Changes to an antibody Fv against a Streptomyces DUF7574 protein

The target is a DUF7574 domain-containing protein from Streptomyces, possibly a single domain of it.

Target sequence: MSYDTNVYYNPGATGLTTVGEVDTDGGYGFDMLVVWQRDEDGALFWATDSGCSCPSPFDACNSPDDLTAITNVREFSSAARGWFREQYSPSMDNRDALERLIRKVQRLAKKLEAAA

Starting Fv, with heavy (H:) and light (L:) chains each numbered sequentially: VH: QVQLTESGPGLVAPSQSLSITCTVSGFSLISFNIHWVRQPPGKGLEWLVVILATGVPYYNSALKSRLSISKDNSKSQVFLKMNSLQTDDTAMYYCARLRTREYWGQGTTLTVSS VL: DIELTQSPATLSVTPGDSVSLSCRASQSVNFGLHWYQQKSHESPRLLIKYADDLMSGIPSRFSGSGSGTDFTLSINSVETEDFGMYFCQQGYSYPWTFGGGTKLEIK

Co-folded model of the target and the binder:
């Protein structure tokens, strides 16, 4: 087992799997939206984080409790698109990546509902 | 622009130690992890080690007893050491910043030969 | 450690053929499986992350599928620049691992 429980760099140690991510930063820092799925029950979570040269991505996030549960996919989609509109240098590729991630979340949420 | 550059000794005799340096630019080592990956000639990729932004390392299980990694954040340098070299340690050695955007160095060749 | 097994070891094809490359994990990595291309004398290049998310700048003839333990990289209508090595890599848990690779070569 890992002694580091950071959800972004070692999600397996926290019982999570990364579903996808979008990073709109140019490479010096990070400005990202990430979606995780909890391994035990398939529940979905998301968070955003941004920084440069100081904190690492999601350094305060060590469990699903530190993330936002996706209980309403439409609310998630709206929030994610809102986050993207606030980005300083959005690109077509990043917009396409976000839309693909939203569709993936929609499919996983539908599968989760069908299994319940 | 993000860049990683490896530098190492090139040729080393068996039983000696490898020391290679990854110098990074365009980002800070306190924010990002650095990985080392090697590739023997004509063979596949082998993940060796990561040093996390926090300084915590994780090692390849089979090589753990021979590997150590450290960094100097202020110099933007990561240091890989491997002890007890054998001829099958001959490989191209890469440092890389992986996820979400990936940046690889050009690699540095190590030849272990008597 | 999570072992990744790639098959076949070598694919010999003519440009225009469509191919599928397989990667099987020894335990579930859910979506944490990534695909790399490596051409002669080059650093590896990430093609697909999280099983099916095509990286920017990668031609749409590449696609990925699967989750859990069974993953596929598909190339529709192989072009001459596609010949080289293909590796899967799991980033679900440390230590990370690569598969042994599939060589895509001209017939």
């Amino acid at each position: 087992m890992s002694y580091d429980t950071n959800v972004y760099y070692n999600p397996g140690a926290t019982g999570l799997t990364t579903v996808g991510e979008v990073d709109t930063d140019g490479g010096y820092g990070f400005d990202m939206l990430v979606v995780w799925q909890r391994d035990e029950d398939g529940a979905l979570f998301w968070a955003t984080d941004s920084g440069c040269s100081c904190p690492s991505p999601f350094d305060a996030c060590n469990s699903p409790d530190d993330l936002t549960a996706i209980t309403n996919v439409r609310e998630f989609s709206s929030a994610a698109r809102g986050w993207f509109r606030e980005q300083y240098s959005p690109s077509m590729d990043n917009r396409d990546a976000l839309e693909r991630l939203i569709r993936k979340v929609q499919r996983l949420a539908k599968k989760l509902e069908a299994a319940a | 622009q993000v860049q990683l550059t490896e530098s190492g000794p090139g040729l080393v005799a068996p039983s000696q130690s490898l020391s290679i340096t990854c110098t990074v630019s365009g980002f800070s080592l306190i924010s990002f992890n650095i990985h080392w990956v090697r590739q023997p000639p004509g063979k596949g990729l082998e993940w060796l080690v990561v040093i996390l932004a926090t300084g915590v390392p994780y090692y390849n299980s089979a090589l753990k007893s021979r590997l150590s990694i450290s960094k100097d954040n202020s110099k933007s340098q990561v240091f890989l050491k491997m002890n007890s070299l054998q001829t099958d340690d001959t490989a191209m050695y890469y440092c890389a910043r992986l996820r979400t955007r990936e940046y690889w160095g050009q690699g540095t060749t190590l030849t272990v030969s008597s | 450690d999570i072992e990744l097994t790639q098959s076949p070891a070598t694919l010999s094809v003519t440009p225009g053929d469509s191919v599928s490359l397989s990667c099987r994990a020894s335990q579930s990595v859910n979506f944490g499986l990534h695909w790399y291309q490596q051409k002669s004398h080059e650093s590896p290049r990430l093609l697909i992350k999280y099983a099916d998310d095509l990286m920017s700048g990668i031609p749409s003839r590449f696609s990925g599928s699967g989750s859990g333990t069974d993953f596929t990289l598909s190339i529709n209508s192989v072009e001459t620049e596609d010949f080289g090595m293909y590796f899967c890599q799991q980033g679900y848990s440390y230590p990370w691992t690569f598969g042994g690779g599939t060589k895509l070569e001209i017939k």

All structures and outcomes here come from computed predictions, and none from measured binding.

Round 1. L:S93N, in CDR-L3, is predicted to improve binding. The serine only grazes target N10, whereas asparagine lies against G12 and hydrogen bonds to the backbone of A13 (residues without a prefix belong to the target). The longer amide probably reaches backbone that the hydroxyl cannot. The change enters the parent sequence, the best design so far, on which each new round builds.

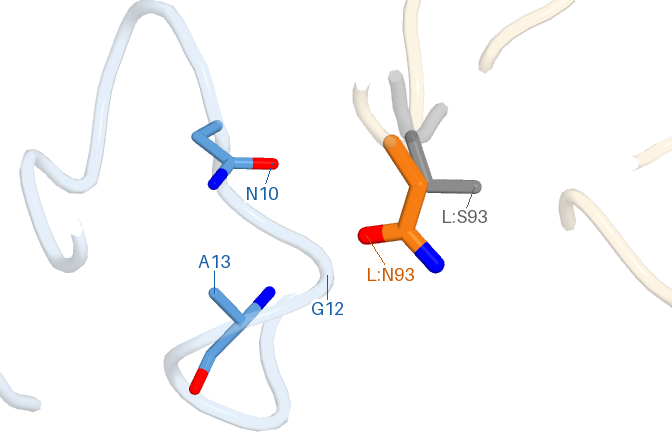
L:S93N beside N10, G12 and A13, with the old side chain gray, the new one orange and target residues blue. Only one of the repeated predictions is pictured each time, with dashes for its possible hydrogen bonds; some don't hold up in repeat predictions, and the text doesn't count them.

Round 2. With H:G26Y, H:Y103M and L:Y50G together, computed binding goes down sharply. L:Y50, in CDR-L2, covers the strand from T18 to E21 and hydrogen bonds to E21; glycine keeps only the backbone bond to K104. The two heavy positions have little target contact before or after, so the missing ring is the likeliest cause, though it is not tested alone.

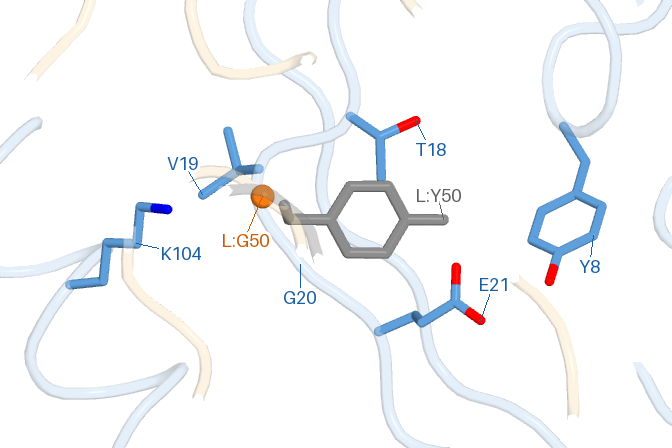
L:Y50G with target residues T18 to E21 and K104.

Round 3. H:S31N, L:Y50D and L:Y94D come out far behind in the prediction. L:D50 still touches T18 and V19 but brings negative charge close to E21. In CDR-L3, L:D94 gives up the tyrosine's packing on Y9 and N10 and sits near D4, another acid. In CDR-H1, H:N31 loses the serine's bond to the C54 backbone. Charge repulsion and lost aromatic surface plausibly both contribute.

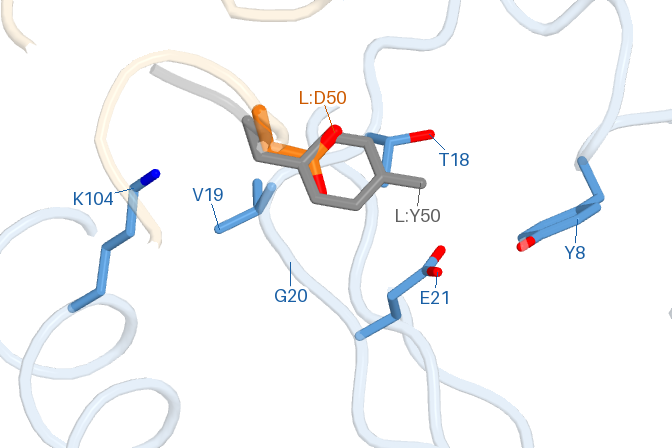
L:Y50D with target residues T18 to E21 and K104.

Round 4. L:Y94F leaves predicted binding about the same. Phenylalanine rests on Y9 and N10 as tyrosine does and preserves the backbone bond to N10, so the hydroxyl appears dispensable. The parent sequence keeps tyrosine.

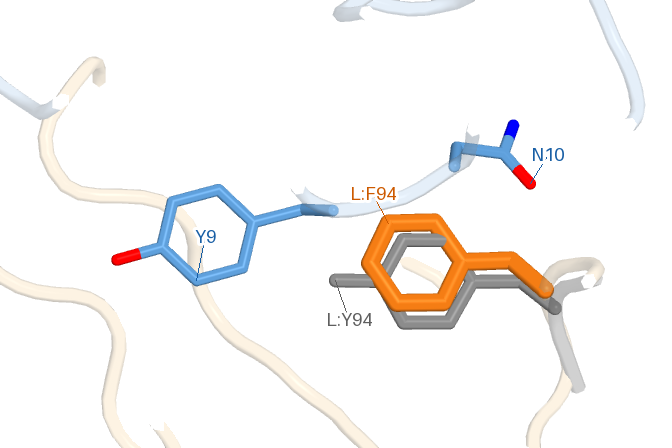
L:Y94F beside target Y9 and N10.

Round 5. L:G91N, in CDR-L3, is computed to be unfavorable. Glycine lies just within reach of Y9 and P11, and asparagine finds no lasting partner. Elsewhere L:D52 gains a salt bridge to R107, but H:V2, H:F32 and H:T100 lose packing on G27, F30 and Y8, respectively. Any effect seems indirect.

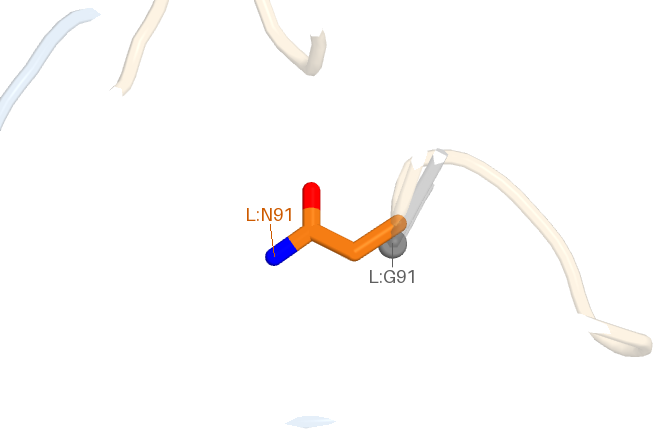
L:G91N, with no target residue near enough to draw.

Round 6. H:L52R, H:T54V and H:R99N make no appreciable difference to computed binding. In CDR-H2, H:R52 trades a faint contact with Y3 for a salt bridge to D59, which H:V54 only skims. In CDR-H3, H:N99 retains the arginine's contacts with Y8 and extends to Y9. Hydrogen bonds from H:Y58 to D4 and from H:R101 to the D23 backbone disappear, perhaps offsetting the gains. None of the changes is kept.

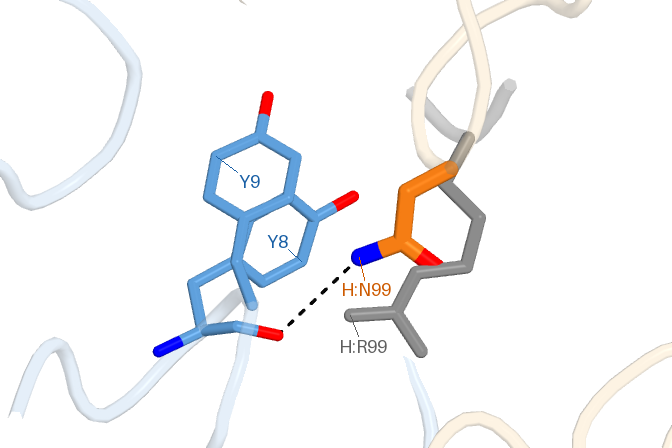
H:R99N beside target Y8 and Y9.

Round 7. Predicted binding is stronger with H:I30T, H:N33D and L:Y94F. In CDR-H1, H:D33 adds a hydrogen bond to Y9 where asparagine only packs, and a carboxylate is a good acceptor for a tyrosine hydroxyl. H:T30 loosens the isoleucine's contact with S53, while L:F94 stays against Y9. Since L:Y94F alone is neutral in round 4, the heavy changes may matter more, but neither is isolated. All three join the parent sequence.

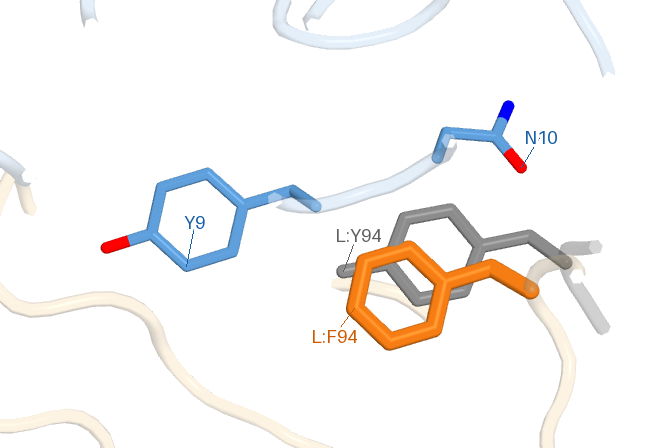
L:Y94F with target residues Y9 and N10.

Round 8. L:F31E, in CDR-L1, is predicted to impair binding. Phenylalanine lies against the helix residues K104 and L108. Glutamate forms a salt bridge with K104 but gives up that packing, and the bonds from L:N30 to Q37 and from L:Y50 to K104 also go. An exposed ion pair apparently cannot replace a ring covering leucine and the aliphatic stem of lysine.

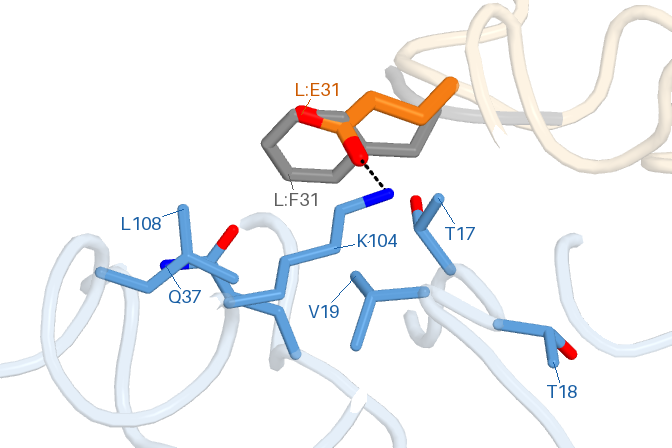
L:F31E near target T17, V19, K104 and L108.

Round 9. H:V56M comes out level with the parent sequence in the prediction. Valine and methionine both contact Y3 from CDR-H2, and the extra length brings this position no new partner. Valine stays.

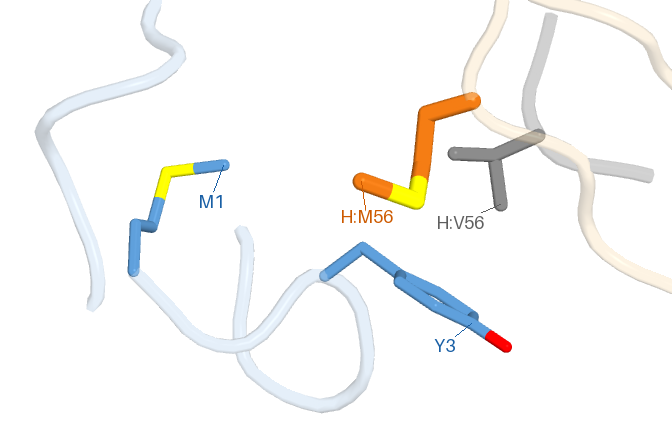
H:V56M beside target M1 and Y3.

Round 10. With H:S31K, H:Y58F and L:F31Y, computed binding hardly moves. H:K31 leans on Y28 instead of bonding to its backbone. H:F58, in CDR-H2, remains against Y3 but lacks the hydroxyl for bonds to Y3 and D4. L:Y31 preserves the helix contacts and adds V19. Small gains and losses may cancel, and the parent sequence is unchanged.

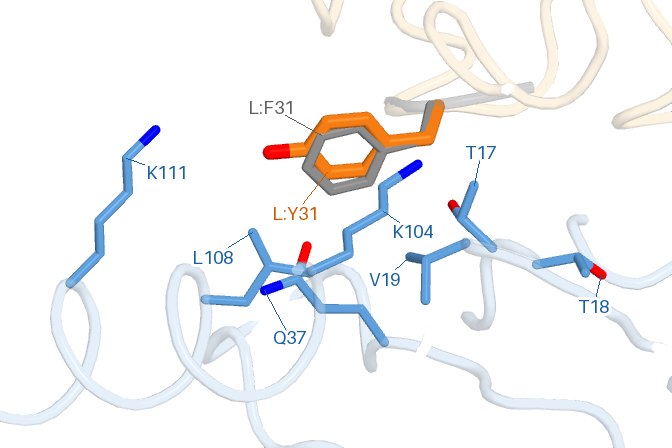
L:F31Y near target V19, K104 and L108.

Round 11. H:D33G, L:Y50F and L:D53G are neutral overall in the prediction. H:G33 loses the bond to Y9, and L:G53, in CDR-L2, loses the salt bridge to R100. L:F50 no longer bonds to E21 but still covers T18 to E21. The pose shifts, and new contacts from H:V2, H:F27 and H:S28 may compensate, so the lost polar bonds cannot simply be called unimportant. The set is not carried forward.

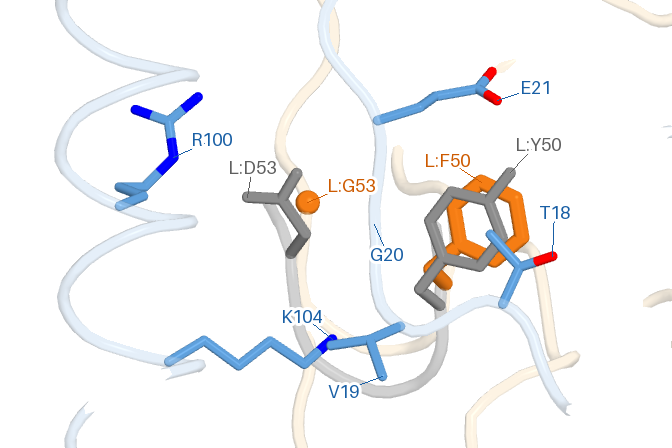
L:Y50F and L:D53G with target T18 to E21, R100 and K104.

Round 12. For H:V56I, L:K49Y and L:D53Y, predicted binding is weaker. The framework residue L:K49 pairs with E21, which its tyrosine replacement scarcely reaches. L:Y53 exchanges the salt bridge to R100 for packing on G20, R100, L101 and K104, although L:D52 picks up R100. H:I56 loses contact with Y3. Poorer charge pairing at E21 could contribute, but the changes cannot be separated.

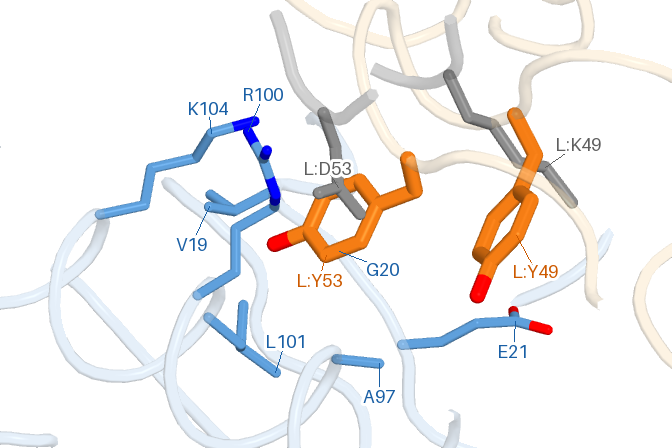
L:D53Y and L:K49Y near target G20, E21, R100, L101 and K104.

Round 13. Computed binding goes down with H:F27L, H:D33W and L:Y92L. H:W33 lies against Y9 and P57 but drops the hydrogen bond to Y9. In CDR-L3, L:L92 keeps contact with G12 and T17 and adds P11, while losing the tyrosine's packing and bond with D39. H:L27 only brushes Y28. The pose shifts too, so the lost bonds are just one possible explanation.

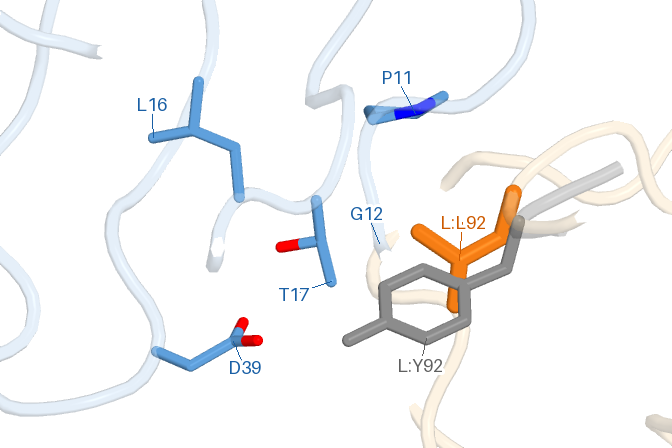
L:Y92L near target P11, G12, T17 and D39.

Round 14. H:L52S, L:Y50F and L:S56T leave computed binding essentially unchanged. H:S52 retains Y3 but releases Y9, and L:T56, in CDR-L2, touches D93 without the serine's hydrogen bond. L:F50 again covers the strand without bonding to E21. Set against rounds 2 and 3, this suggests the ring matters more than its hydroxyl. Nothing is kept.

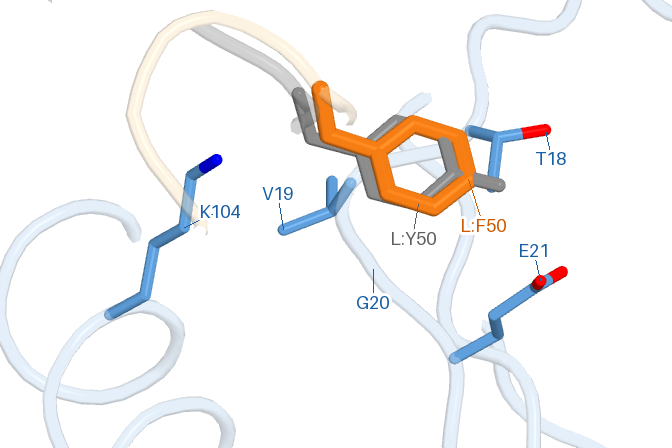
L:Y50F with target residues T18 to E21 and K104.

Round 15. L:G91N, now on a parent sequence carrying the round 7 changes, comes out ahead in the prediction. Both glycine and asparagine make only glancing contact with P11, so the contacts do not explain the result. The reversal from round 5 suggests a dependence on the surrounding sequence, perhaps through loop shape. The change is adopted.

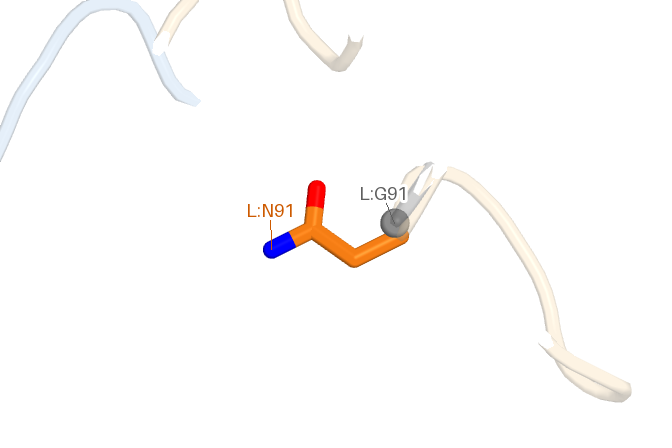
L:G91N, with no target residue close enough to be shown.

Round 16. The combination of H:A53M, H:Y58H and H:T100R is computed to be unfavorable. In CDR-H3, threonine already hydrogen bonds to D23; H:R100 forms a salt bridge there and reaches G29, F30 and M32. Its neighbor H:R99 loses D23, G29 and M32, so one arginine seems largely to displace the other. H:M53, in CDR-H2, adds packing on F30, S56 and P57, while H:H58 lacks the tyrosine's bonds to Y3 and D4.

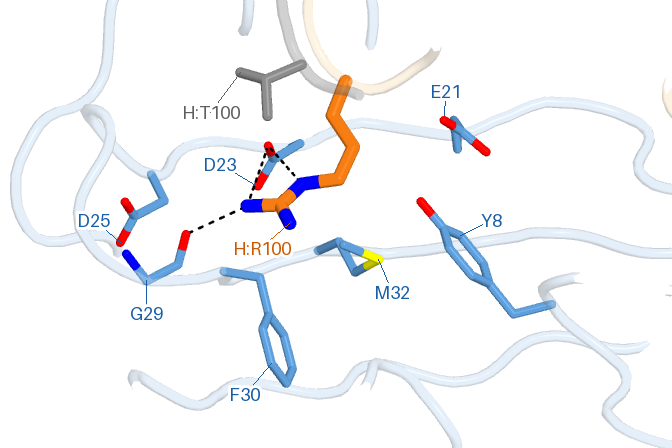
H:T100R near target D23, G29, F30 and M32.

Round 17. With H:S31K, L:N30G and L:G32N, computed binding goes up. H:K31 lies along Y28 and G29, which serine only skims, and bonds to the G51 backbone. In CDR-L1, L:G30 gives up packing on T17 and a bond to Q37. Nearby, L:N32 turns a faint contact into packing on T18 and hydrogen bonds to its side chain and backbone. An amide suits an exposed strand edge, though no single change can be credited. All three are kept.

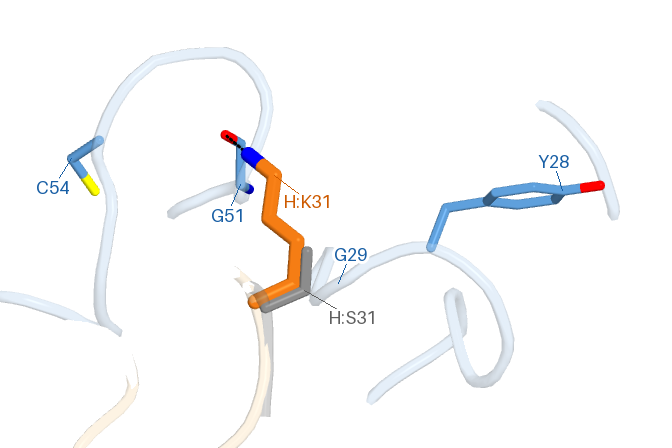
H:S31K with target residues Y28, G29, G51 and C54.

The round 17 design is the best overall, with a confidently modelled interface and predicted binding far stronger than at the start. It carries H:I30T, H:S31K, H:N33D, L:N30G, L:G32N, L:G91N, L:S93N and L:Y94F.

Final sequence: VH: QVQLTESGPGLVAPSQSLSITCTVSGFSLTKFDIHWVRQPPGKGLEWLVVILATGVPYYNSALKSRLSISKDNSKSQVFLKMNSLQTDDTAMYYCARLRTREYWGQGTTLTVSS VL: DIELTQSPATLSVTPGDSVSLSCRASQSVGFNLHWYQQKSHESPRLLIKYADDLMSGIPSRFSGSGSGTDFTLSINSVETEDFGMYFCQQNYNFPWTFGGGTKLEIK

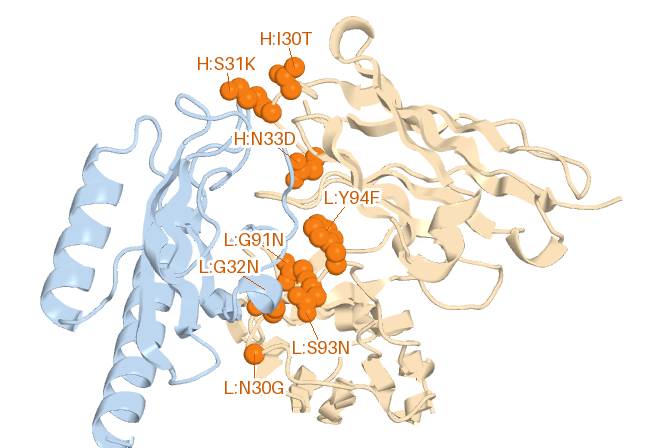
The final complex, with the target pale blue, the binder pale orange and side chains that differ from the start as orange spheres.

The predictions favor aromatic cover on the target's strand and nearby helix: tyrosine or phenylalanine at L:50 over T18 to E21, and at L:31 against K104 and L108. A ring at L:94 likewise suits Y9 and N10. Around these, they favor polar groups that reach a partner, most clearly L:N93 near N10 and G12. L:N32 at T18, H:D33 at Y9 and H:K31 near Y28 and G51 fit this pattern, but each is supported only as part of a set. Asparagine at L:91 is favored only in the later background.

The predictions also support keeping L:Y92 at D39, H:Y58 at Y3 and D4, H:T100 at D23, and the charge pairing of L:K49 with E21, L:D52 with K104 and L:D53 with R100, although these are not tested singly and some can be lost in neutral combinations. They disfavor replacing the rings at L:31, L:50 or L:94 with acids, especially beside E21 or D4, reducing L:50 to glycine, and adding bulky side chains whose new contacts come at a neighbor's expense.